# Nanobody mutations against a Rhodoblastus response regulator

The target is a response regulator transcription factor from an uncultured Rhodoblastus sp.

Target sequence: MTIKKAKKEVTVNACQTTHVVTAHRATRHSLDMLLKLEGYTVKTYGSARSLLAAIDTTDTGCILTDVQLPGMNGLDLLAALNERGVYLPAIVMSGLPDAEIEMTARMRGAVHFFETPLDPEILLAAIRNTFKQTQS

Starting nanobody, numbered sequentially along the chain rather than by an antibody scheme: EVQLVESGGGLVQTGGSLRLSCTASGSISFNGAMGWYRQVPGTQYELVAGINGNGNLNYEDSVKGRFTISRDNAKNTLYLQMNSLKPEDTGMYYCAGRKKNSFGISWGQGTQVTVSS

This is the structural model for those sequences.
């Protein structure tokens, strides 16, 4: 493994994008700051519809979304992305998880499903693992 | 109440250098990610440089090769060496840090960096 290839994961991590969807402005700000501090490029959205207006098939990265969003919810967001041909891996969070919500999320591209409030180290590990899987 | 205390800001001419320091007050150390943000008036905060929780460095593209972030764990101090400063580097610079297993990010009060033509 060359120095560049041994450090390839670090350099690529600095370019990796997390698309964050949550209706809570304080949470968006906190996640934006935390994930940027951890080395990610971050784009935040207050609604599922604002993500859909901004994203297309040329975008890369992963999606971090709540299920419970006003209007179009996070599961509907994943379905809409699939219909558009946007197949980014998704990390889905729910304050009210159940097996059917999780199964639906996973069928629609979720690679992780978590109950909130979530341990920040579990979230960060999930994001790292998501990018390792998509880059290999 | 733990505070991050920045120092080293000031007025400098284009091409000059500054070294920012950030020390946690009290006995608490930040063992997660740490970094420097800046805000140019009328804009959002942007990450300038960081050391993530795994020790990996990251830099905003416009500062790569000019700025160097480093950390002295024994002194619980984060540094930003800023070389070849440009007027567009002018702004308020904030130290930020977190402990592992916390979503909380602690912020300093900021230190002003002004780069004159």
């Amino acid at each position: 493994m060359t120095i560049k290839k041994a450090k390839k994961e670090v350099t690529v991590n600095a370019c990796q994008t997390t698309h964050v969807v949550t209706a809570h402005r304080a949470t968006r700000h906190s996640l934006d700051m935390l994930l940027k501090l951890e080395g990610y490029t971050v784009k935040t959205y207050g609604s599922a519809r604002s993500l859909l207006a901004a994203i297309d098939t040329t975008d890369t990265g992963c999606i971090l979304t709540d299920v419970q969003l006003p209007g179009m919810n996070g599961l509907d967001l994943l379905a809409a992305l699939n219909e558009r041909g946007v197949y980014l891996p998704a990390i889905v969070m729910s304050g009210l998880p159940d097996a059917e919500i999780e199964m639906t999320a996973r069928m629609r591209g979720a690679v992780h499903f978590f109950e909130t409030p979530l341990d920040p180290e579990i979230l960060l590990a999930a994001i790292r693992n998501t990018f390792k899987q998509t880059q290999s | 109440e733990v505070q991050l205390v920045e120092s080293g800001g000031g007025l400098v001419q284009t091409g000059g250098s500054l070294r920012l320091s950030c020390t946690a007050s009290g006995s608490i150390s930040f063992n997660g990610a740490m970094g420097w943000y800046r805000q140019v008036p009328g804009t959002q905060y942007e990450l300038v440089a960081g050391i993530n929780g795994n020790g990996n460095l990251n830099y905003e593209d416009s500062v790569k090769g000019r700025f160097t972030i480093s950390r002295d764990n024994a002194k619980n101090t984060l540094y930003l060496q800023m070389n070849s400063l440009k007027p567009e580097d002018t702004g308020m610079y904030y130290c930020a840090g977190r402990k592992k297993n916390s979503f909380g990010i602690s912020w300093g009060q900021g230190t002003q960096v002004t780069v004159s033509s």

All structures and binding outcomes described here are computed predictions, not measurements.

## Asparagine 52 to phenylalanine

Mutating the binder's asparagine 52 to phenylalanine, in CDR2, is predicted to impair binding severely. Asn52 rests against target Glu38 and hydrogen-bonds to its backbone, whereas the variant cannot be placed reliably on the target. A phenyl ring cannot make that bond and needs more room, and either could account for the loss. The starting design remains the template, the best design so far and the one on which the next mutation is made.

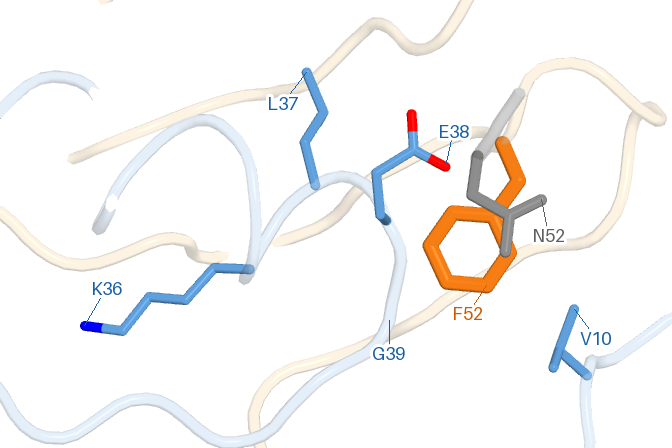
Asparagine 52 to phenylalanine, with the old side chain in gray, the new one in orange and target residues, including Lys36, Leu37, Glu38 and Gly39, in blue. In every panel, a dashed line is a polar contact in that particular model; only those that persist from model to model count as bonds in the text.

## Serine 102 to threonine

Changing serine 102 to threonine in CDR3 leaves predicted binding about the same. The serine only grazes target Leu34 and Pro120, and the threonine only Pro120. The added methyl group seems to find little to do at this edge of the interface, and the template keeps Ser102.

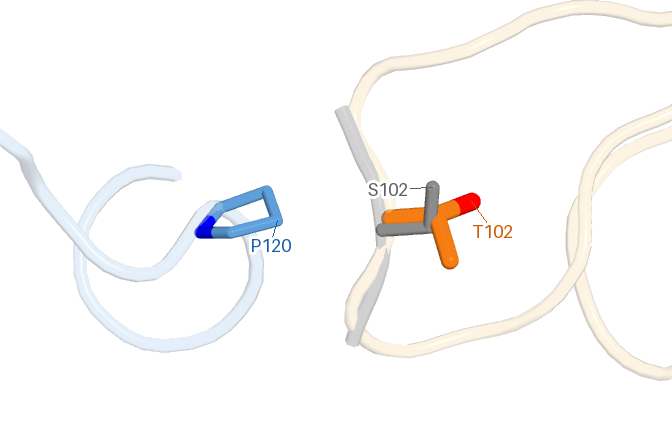
Serine 102 to threonine, beside target Pro120.

## Phenylalanine 103 to leucine

With phenylalanine 103 changed to leucine, also in CDR3, the modelled interface deteriorates. Phe103 lies on a largely nonpolar patch formed by target Leu34, Leu118, Asp119, Pro120 and Leu123. The variant has no dependable bound structure, so its contacts cannot be compared. Since leucine is nonpolar too, the result suggests that hydrophobicity alone is not enough here and that shape matters. The mutation is dropped.

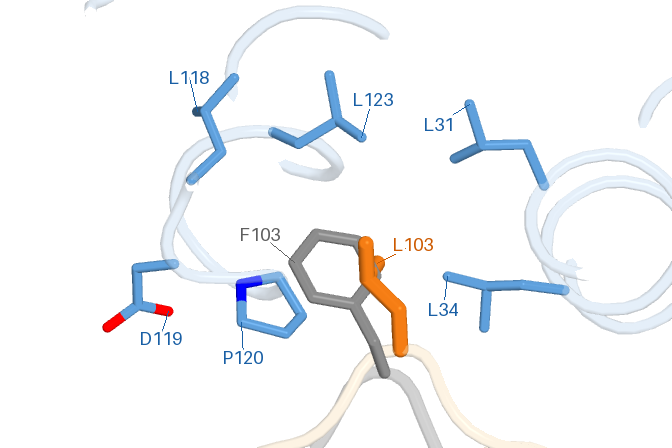
Phenylalanine 103 to leucine, among target Leu31, Leu34, Leu118, Asp119, Pro120 and Leu123.

## Isoleucine 105 to leucine

The CDR3 mutation of isoleucine 105 to leucine is expected to enhance affinity. Ile105 contacts target Met33, while Leu105 keeps that contact and also reaches Leu34 and Leu37 on the same helix. The two side chains are equal in size, but leucine branches one carbon farther from the backbone, which probably lets it cover this nonpolar face more fully. Leu105 becomes part of the template.

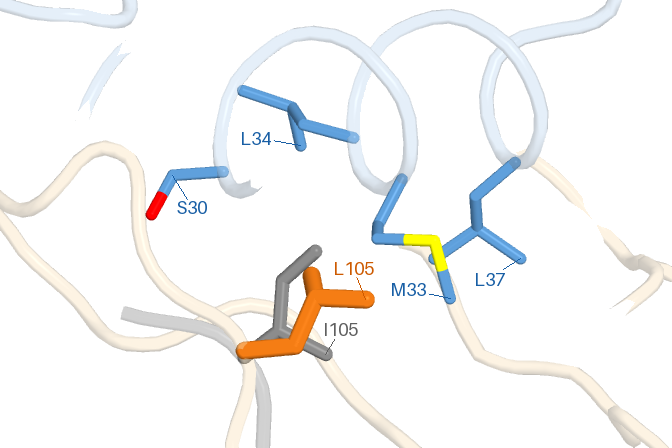
Isoleucine 105 to leucine, with target Ser30, Met33, Leu34 and Leu37.

## Glycine 104 to aspartate

The variant that takes glycine 104 to aspartate is superior by the score. The CDR3 glycine has no lasting contact with the target, whereas Asp104 hydrogen-bonds to target Ser30. A carboxylate is a good acceptor for a serine hydroxyl, so this bond is a plausible source of the gain.

Other contacts adjust as well and may contribute. The backbone of binder Gly53 gains a hydrogen bond to target Glu38, while binder Tyr45 leaves target Met33 and binder Asn58 leaves target Gly39. The template now carries Asp104 and Leu105.

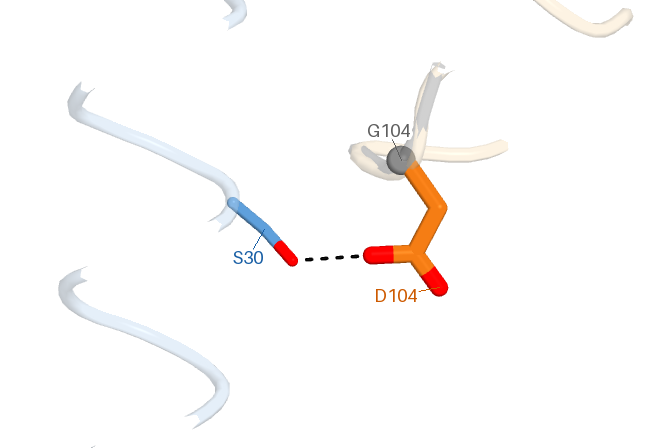
Glycine 104 to aspartate, next to target Ser30.

## Phenylalanine 103 to lysine

A large drop in affinity is expected when phenylalanine 103 is mutated to lysine. In the current template, the ring sits among target Leu31, Leu34, Leu118, Pro120 and Leu123, and with lysine no convincing binding mode emerges. The likely reason is that a charged amine would have to shed water in a nonpolar patch that offers it no partner. Phe103 stays in the template.

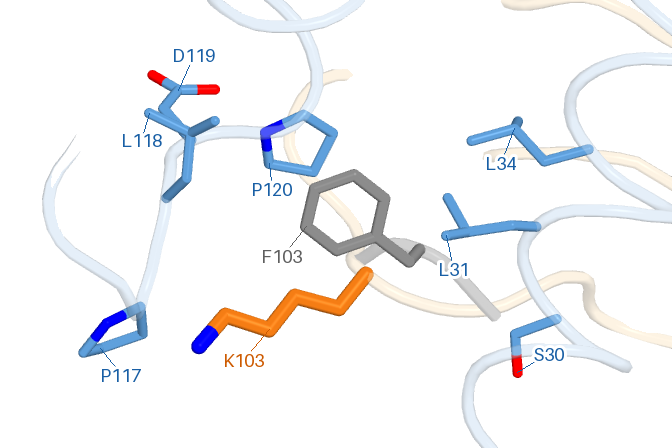
Phenylalanine 103 to lysine, with the variant laid onto the template's pose near target Leu31, Leu34, Leu118 and Pro120.

## Glycine 35 to aspartate

The modelled interface deteriorates sharply on changing glycine 35 to aspartate in CDR1. Gly35 makes only glancing contact with target Leu37, and the variant's position on the target is uncertain. Glycine may be leaving room for that leucine, in which case aspartate would both crowd it and put a charge against a hydrocarbon surface. The variant is not kept.

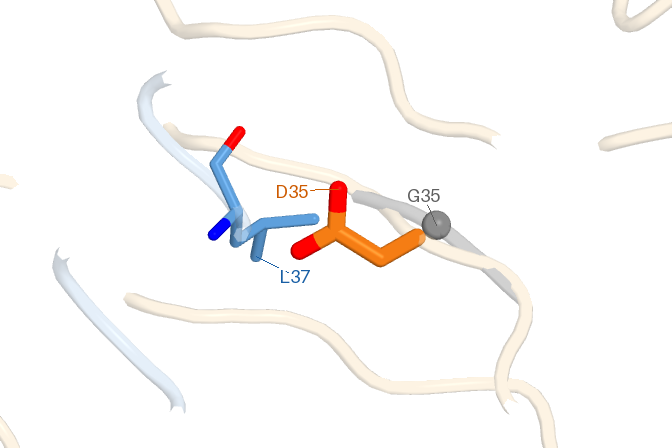
Glycine 35 to aspartate, with the variant superimposed on the template's pose beside target Leu37.

## Glycine 53 to alanine

Mutating glycine 53 to alanine in CDR2 gives a variant about level with the template by the score. The backbone hydrogen bond from Gly53 to target Glu38 gives way to a faint contact with the same residue. That bond therefore appears to contribute little, and the template retains glycine.

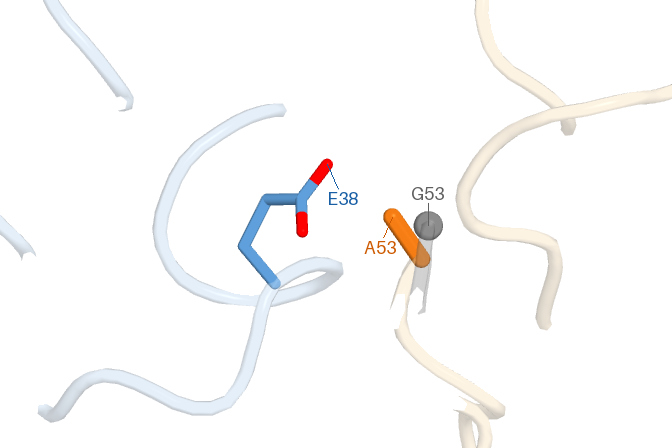
Glycine 53 to alanine, near target Glu38.

## Arginine 98 to methionine

Changing arginine 98 to methionine in CDR3 is predicted to impair binding. Arg98 leans on target Leu34 and forms salt bridges with Glu38 and Glu121. Met98 offers a long nonpolar chain but no charge, and it settles against target Ser30, Met33 and Leu34 as the nanobody shifts.

In the new pose, binder Ala33 and Leu47 move from target Leu37 to Met33, and the hydrogen bond from binder Tyr37 switches from the backbone of target Met33 to that of His29. This slippage suggests that the salt bridges hold the binder in register along the helix. The template keeps Arg98.

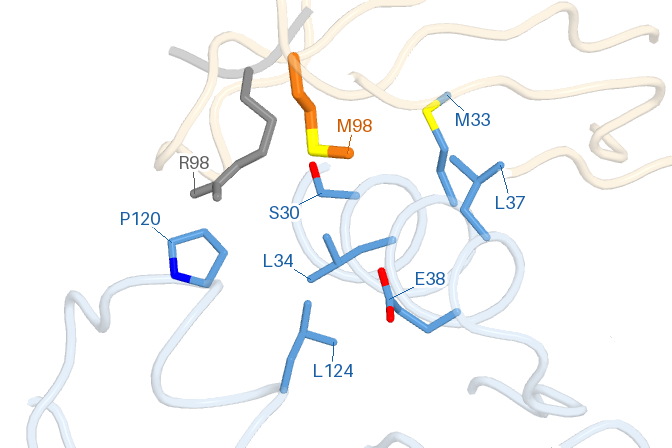
Arginine 98 to methionine, with target residues including Ser30, Met33, Leu34 and Glu38.

## Phenylalanine 103 to isoleucine

The modelled interface improves when phenylalanine 103 is mutated to isoleucine. Ile103 keeps the ring's contacts with target Leu31 and Leu34 and adds Ser30, but no longer lies firmly against Leu118, Pro120 or Leu123. A compact side chain that branches next to the backbone may fit the helix more snugly, although the contacts alone do not show why the trade is favorable.

Leucine, an isomer of isoleucine, fares worse than phenylalanine at this position, but in a binder without Asp104 and Leu105. The contrast could thus reflect shape, the neighboring residues or both. Ile103 joins the template.

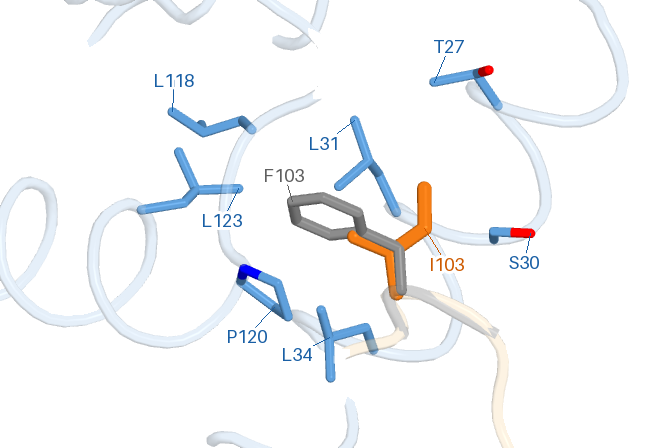
Phenylalanine 103 to isoleucine, with target residues including Ser30, Leu31, Leu34, Leu118, Pro120 and Leu123.

## Lysine 99 to arginine

No appreciable change in affinity is expected from mutating lysine 99 to arginine. Neither side chain at this CDR3 position engages the target consistently, and the positive charge is preserved, which fits the neutral result. The template is unchanged.

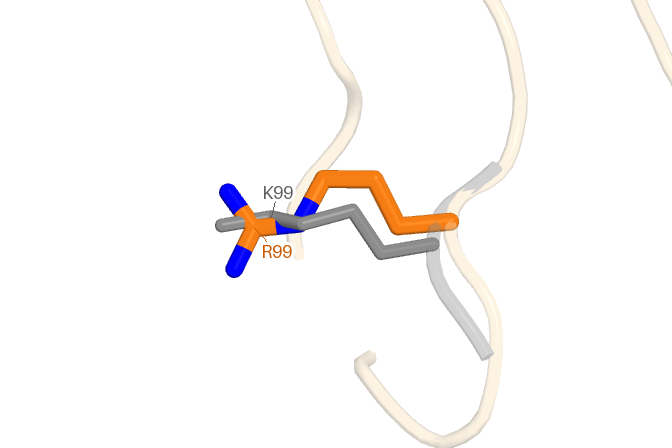
Lysine 99 to arginine, with no target residue close enough to be drawn.

## Asparagine 54 to glycine

The modelled interface is about as good after asparagine 54 is changed to glycine in CDR2. Asn54 merely brushes target Arg128, and glycine gives up that touch, while binder Ile103 picks up contact with target Pro120. The asparagine side chain seems dispensable, but removing it brings no advantage and the mutation is not carried forward.

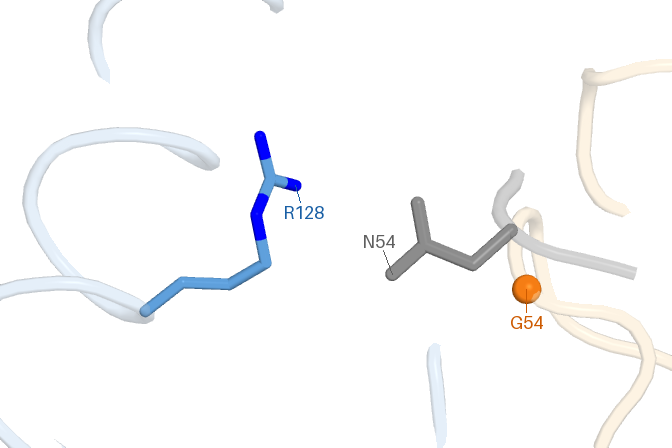
Asparagine 54 to glycine, near target Arg128.

## Arginine 98 to histidine

The variant with arginine 98 mutated to histidine is far inferior by the score. His98 still touches target Leu34 and forms a hydrogen bond to Ser30, but the salt bridges to Glu38 and Glu121 are gone. Histidine is shorter than arginine and mostly uncharged at neutral pH, making it a poor substitute between acidic residues.

The nanobody again moves on the target. Binder Ala33 and Tyr37 lose contact with target Leu37, and Tyr37 bonds to the backbone of target His29 instead of Met33. Binder Leu47 gains contact with target Met33 and binder Asn52 gains a hydrogen bond to target Glu38, but these apparently cannot make up for the losses. Arg98 is retained.

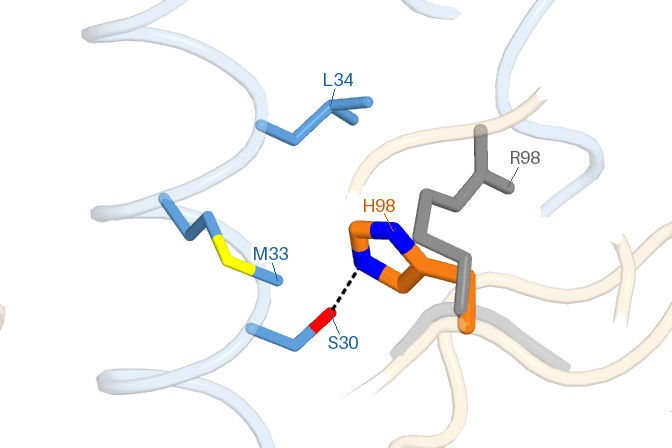
Arginine 98 to histidine, with the old binder laid onto the new pose beside target Ser30, Met33 and Leu34.

## Aspartate 104 to threonine

Mutating aspartate 104 to threonine is expected to reduce affinity. The hydrogen bond to target Ser30 dwindles to a marginal contact, although binder Ile103 gains contact with target Pro120. Threonine can form hydrogen bonds, but its hydroxyl has less reach than aspartate's carboxylate and is a weaker acceptor. Both glycine and threonine lack the bond and trail aspartate, which supports the view that it matters. Asp104 stays.

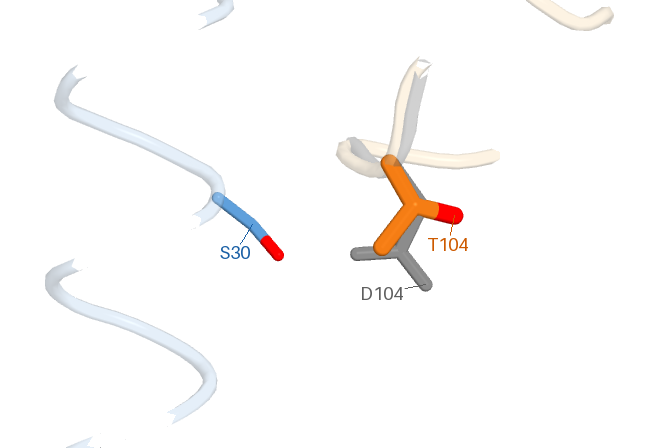
Aspartate 104 to threonine, beside target Ser30.

## Arginine 98 to serine

Changing arginine 98 to serine is predicted to impair binding greatly. The short serine holds no stable contact with the target, losing both the salt bridges to Glu38 and Glu121 and the packing against Leu34. The binder is displaced, and its Gly53 backbone no longer bonds to target Glu38.

Methionine, histidine and serine all remove the salt bridges and all alter the pose, which points to arginine's charge and reach as an anchor. Methionine may cost the least because it offers nonpolar packing in exchange. The template is left as it is.

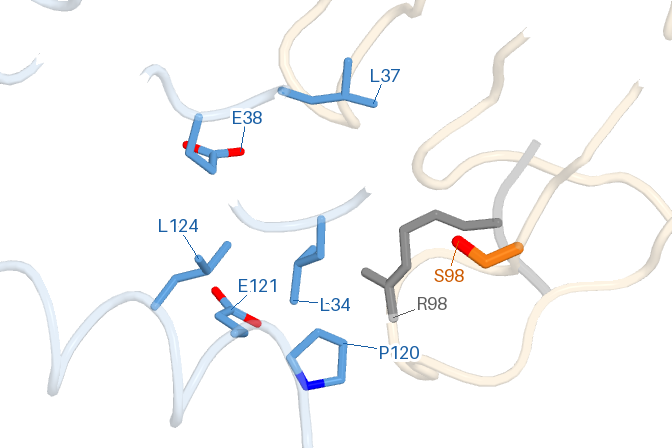
Arginine 98 to serine, with target residues including Leu34, Leu37, Glu38 and Glu121.

## The final design

The best design combines isoleucine 105 to leucine, glycine 104 to aspartate and phenylalanine 103 to isoleucine, side by side in CDR3. It is far superior to the starting nanobody by the score, and its interface is predicted with confidence.

Final sequence: EVQLVESGGGLVQTGGSLRLSCTASGSISFNGAMGWYRQVPGTQYELVAGINGNGNLNYEDSVKGRFTISRDNAKNTLYLQMNSLKPEDTGMYYCAGRKKNSIDLSWGQGTQVTVSS

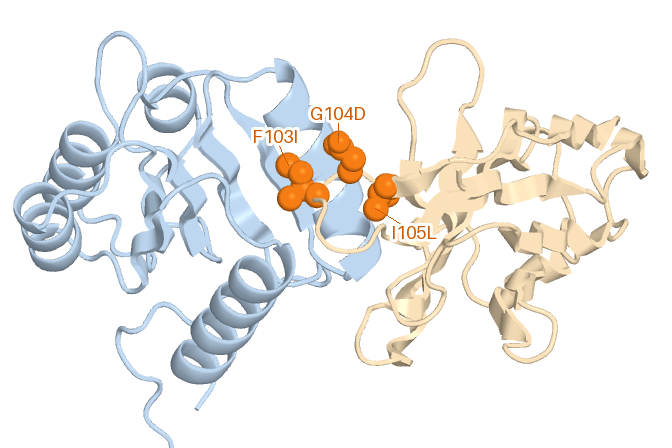
The whole final complex, with the target in pale blue, the binder in pale orange and the side chains that differ from the start as orange spheres.

## What this target wants from a binder

The predictions favor a binder that covers the nonpolar helical surface of target Leu31, Met33, Leu34 and Leu37 with well-fitted hydrophobic side chains. Isoleucine at binder position 103 and leucine at 105 do this best among those tried, and isomers should not be assumed interchangeable. Binder Ala33 and the framework residues Tyr37, Leu47 and Trp107 complete the cover, with Tyr37 also bonding to the backbone of target Met33, though none of these is tested by mutation.

Around that surface, the predictions favor specific polar partners: a long, positive arginine at binder position 98 for target Glu38 and Glu121, an aspartate at 104 for target Ser30, and a small hydrogen-bonding asparagine at 52 for the backbone of target Glu38. The mutations tried at binder positions 53, 54, 99 and 102 make little difference. The changes to avoid, on these predictions, are removing Arg98, giving up the carboxylate at 104, putting a bulky ring at 52, and bringing a charge against the target's leucines from position 35 or 103.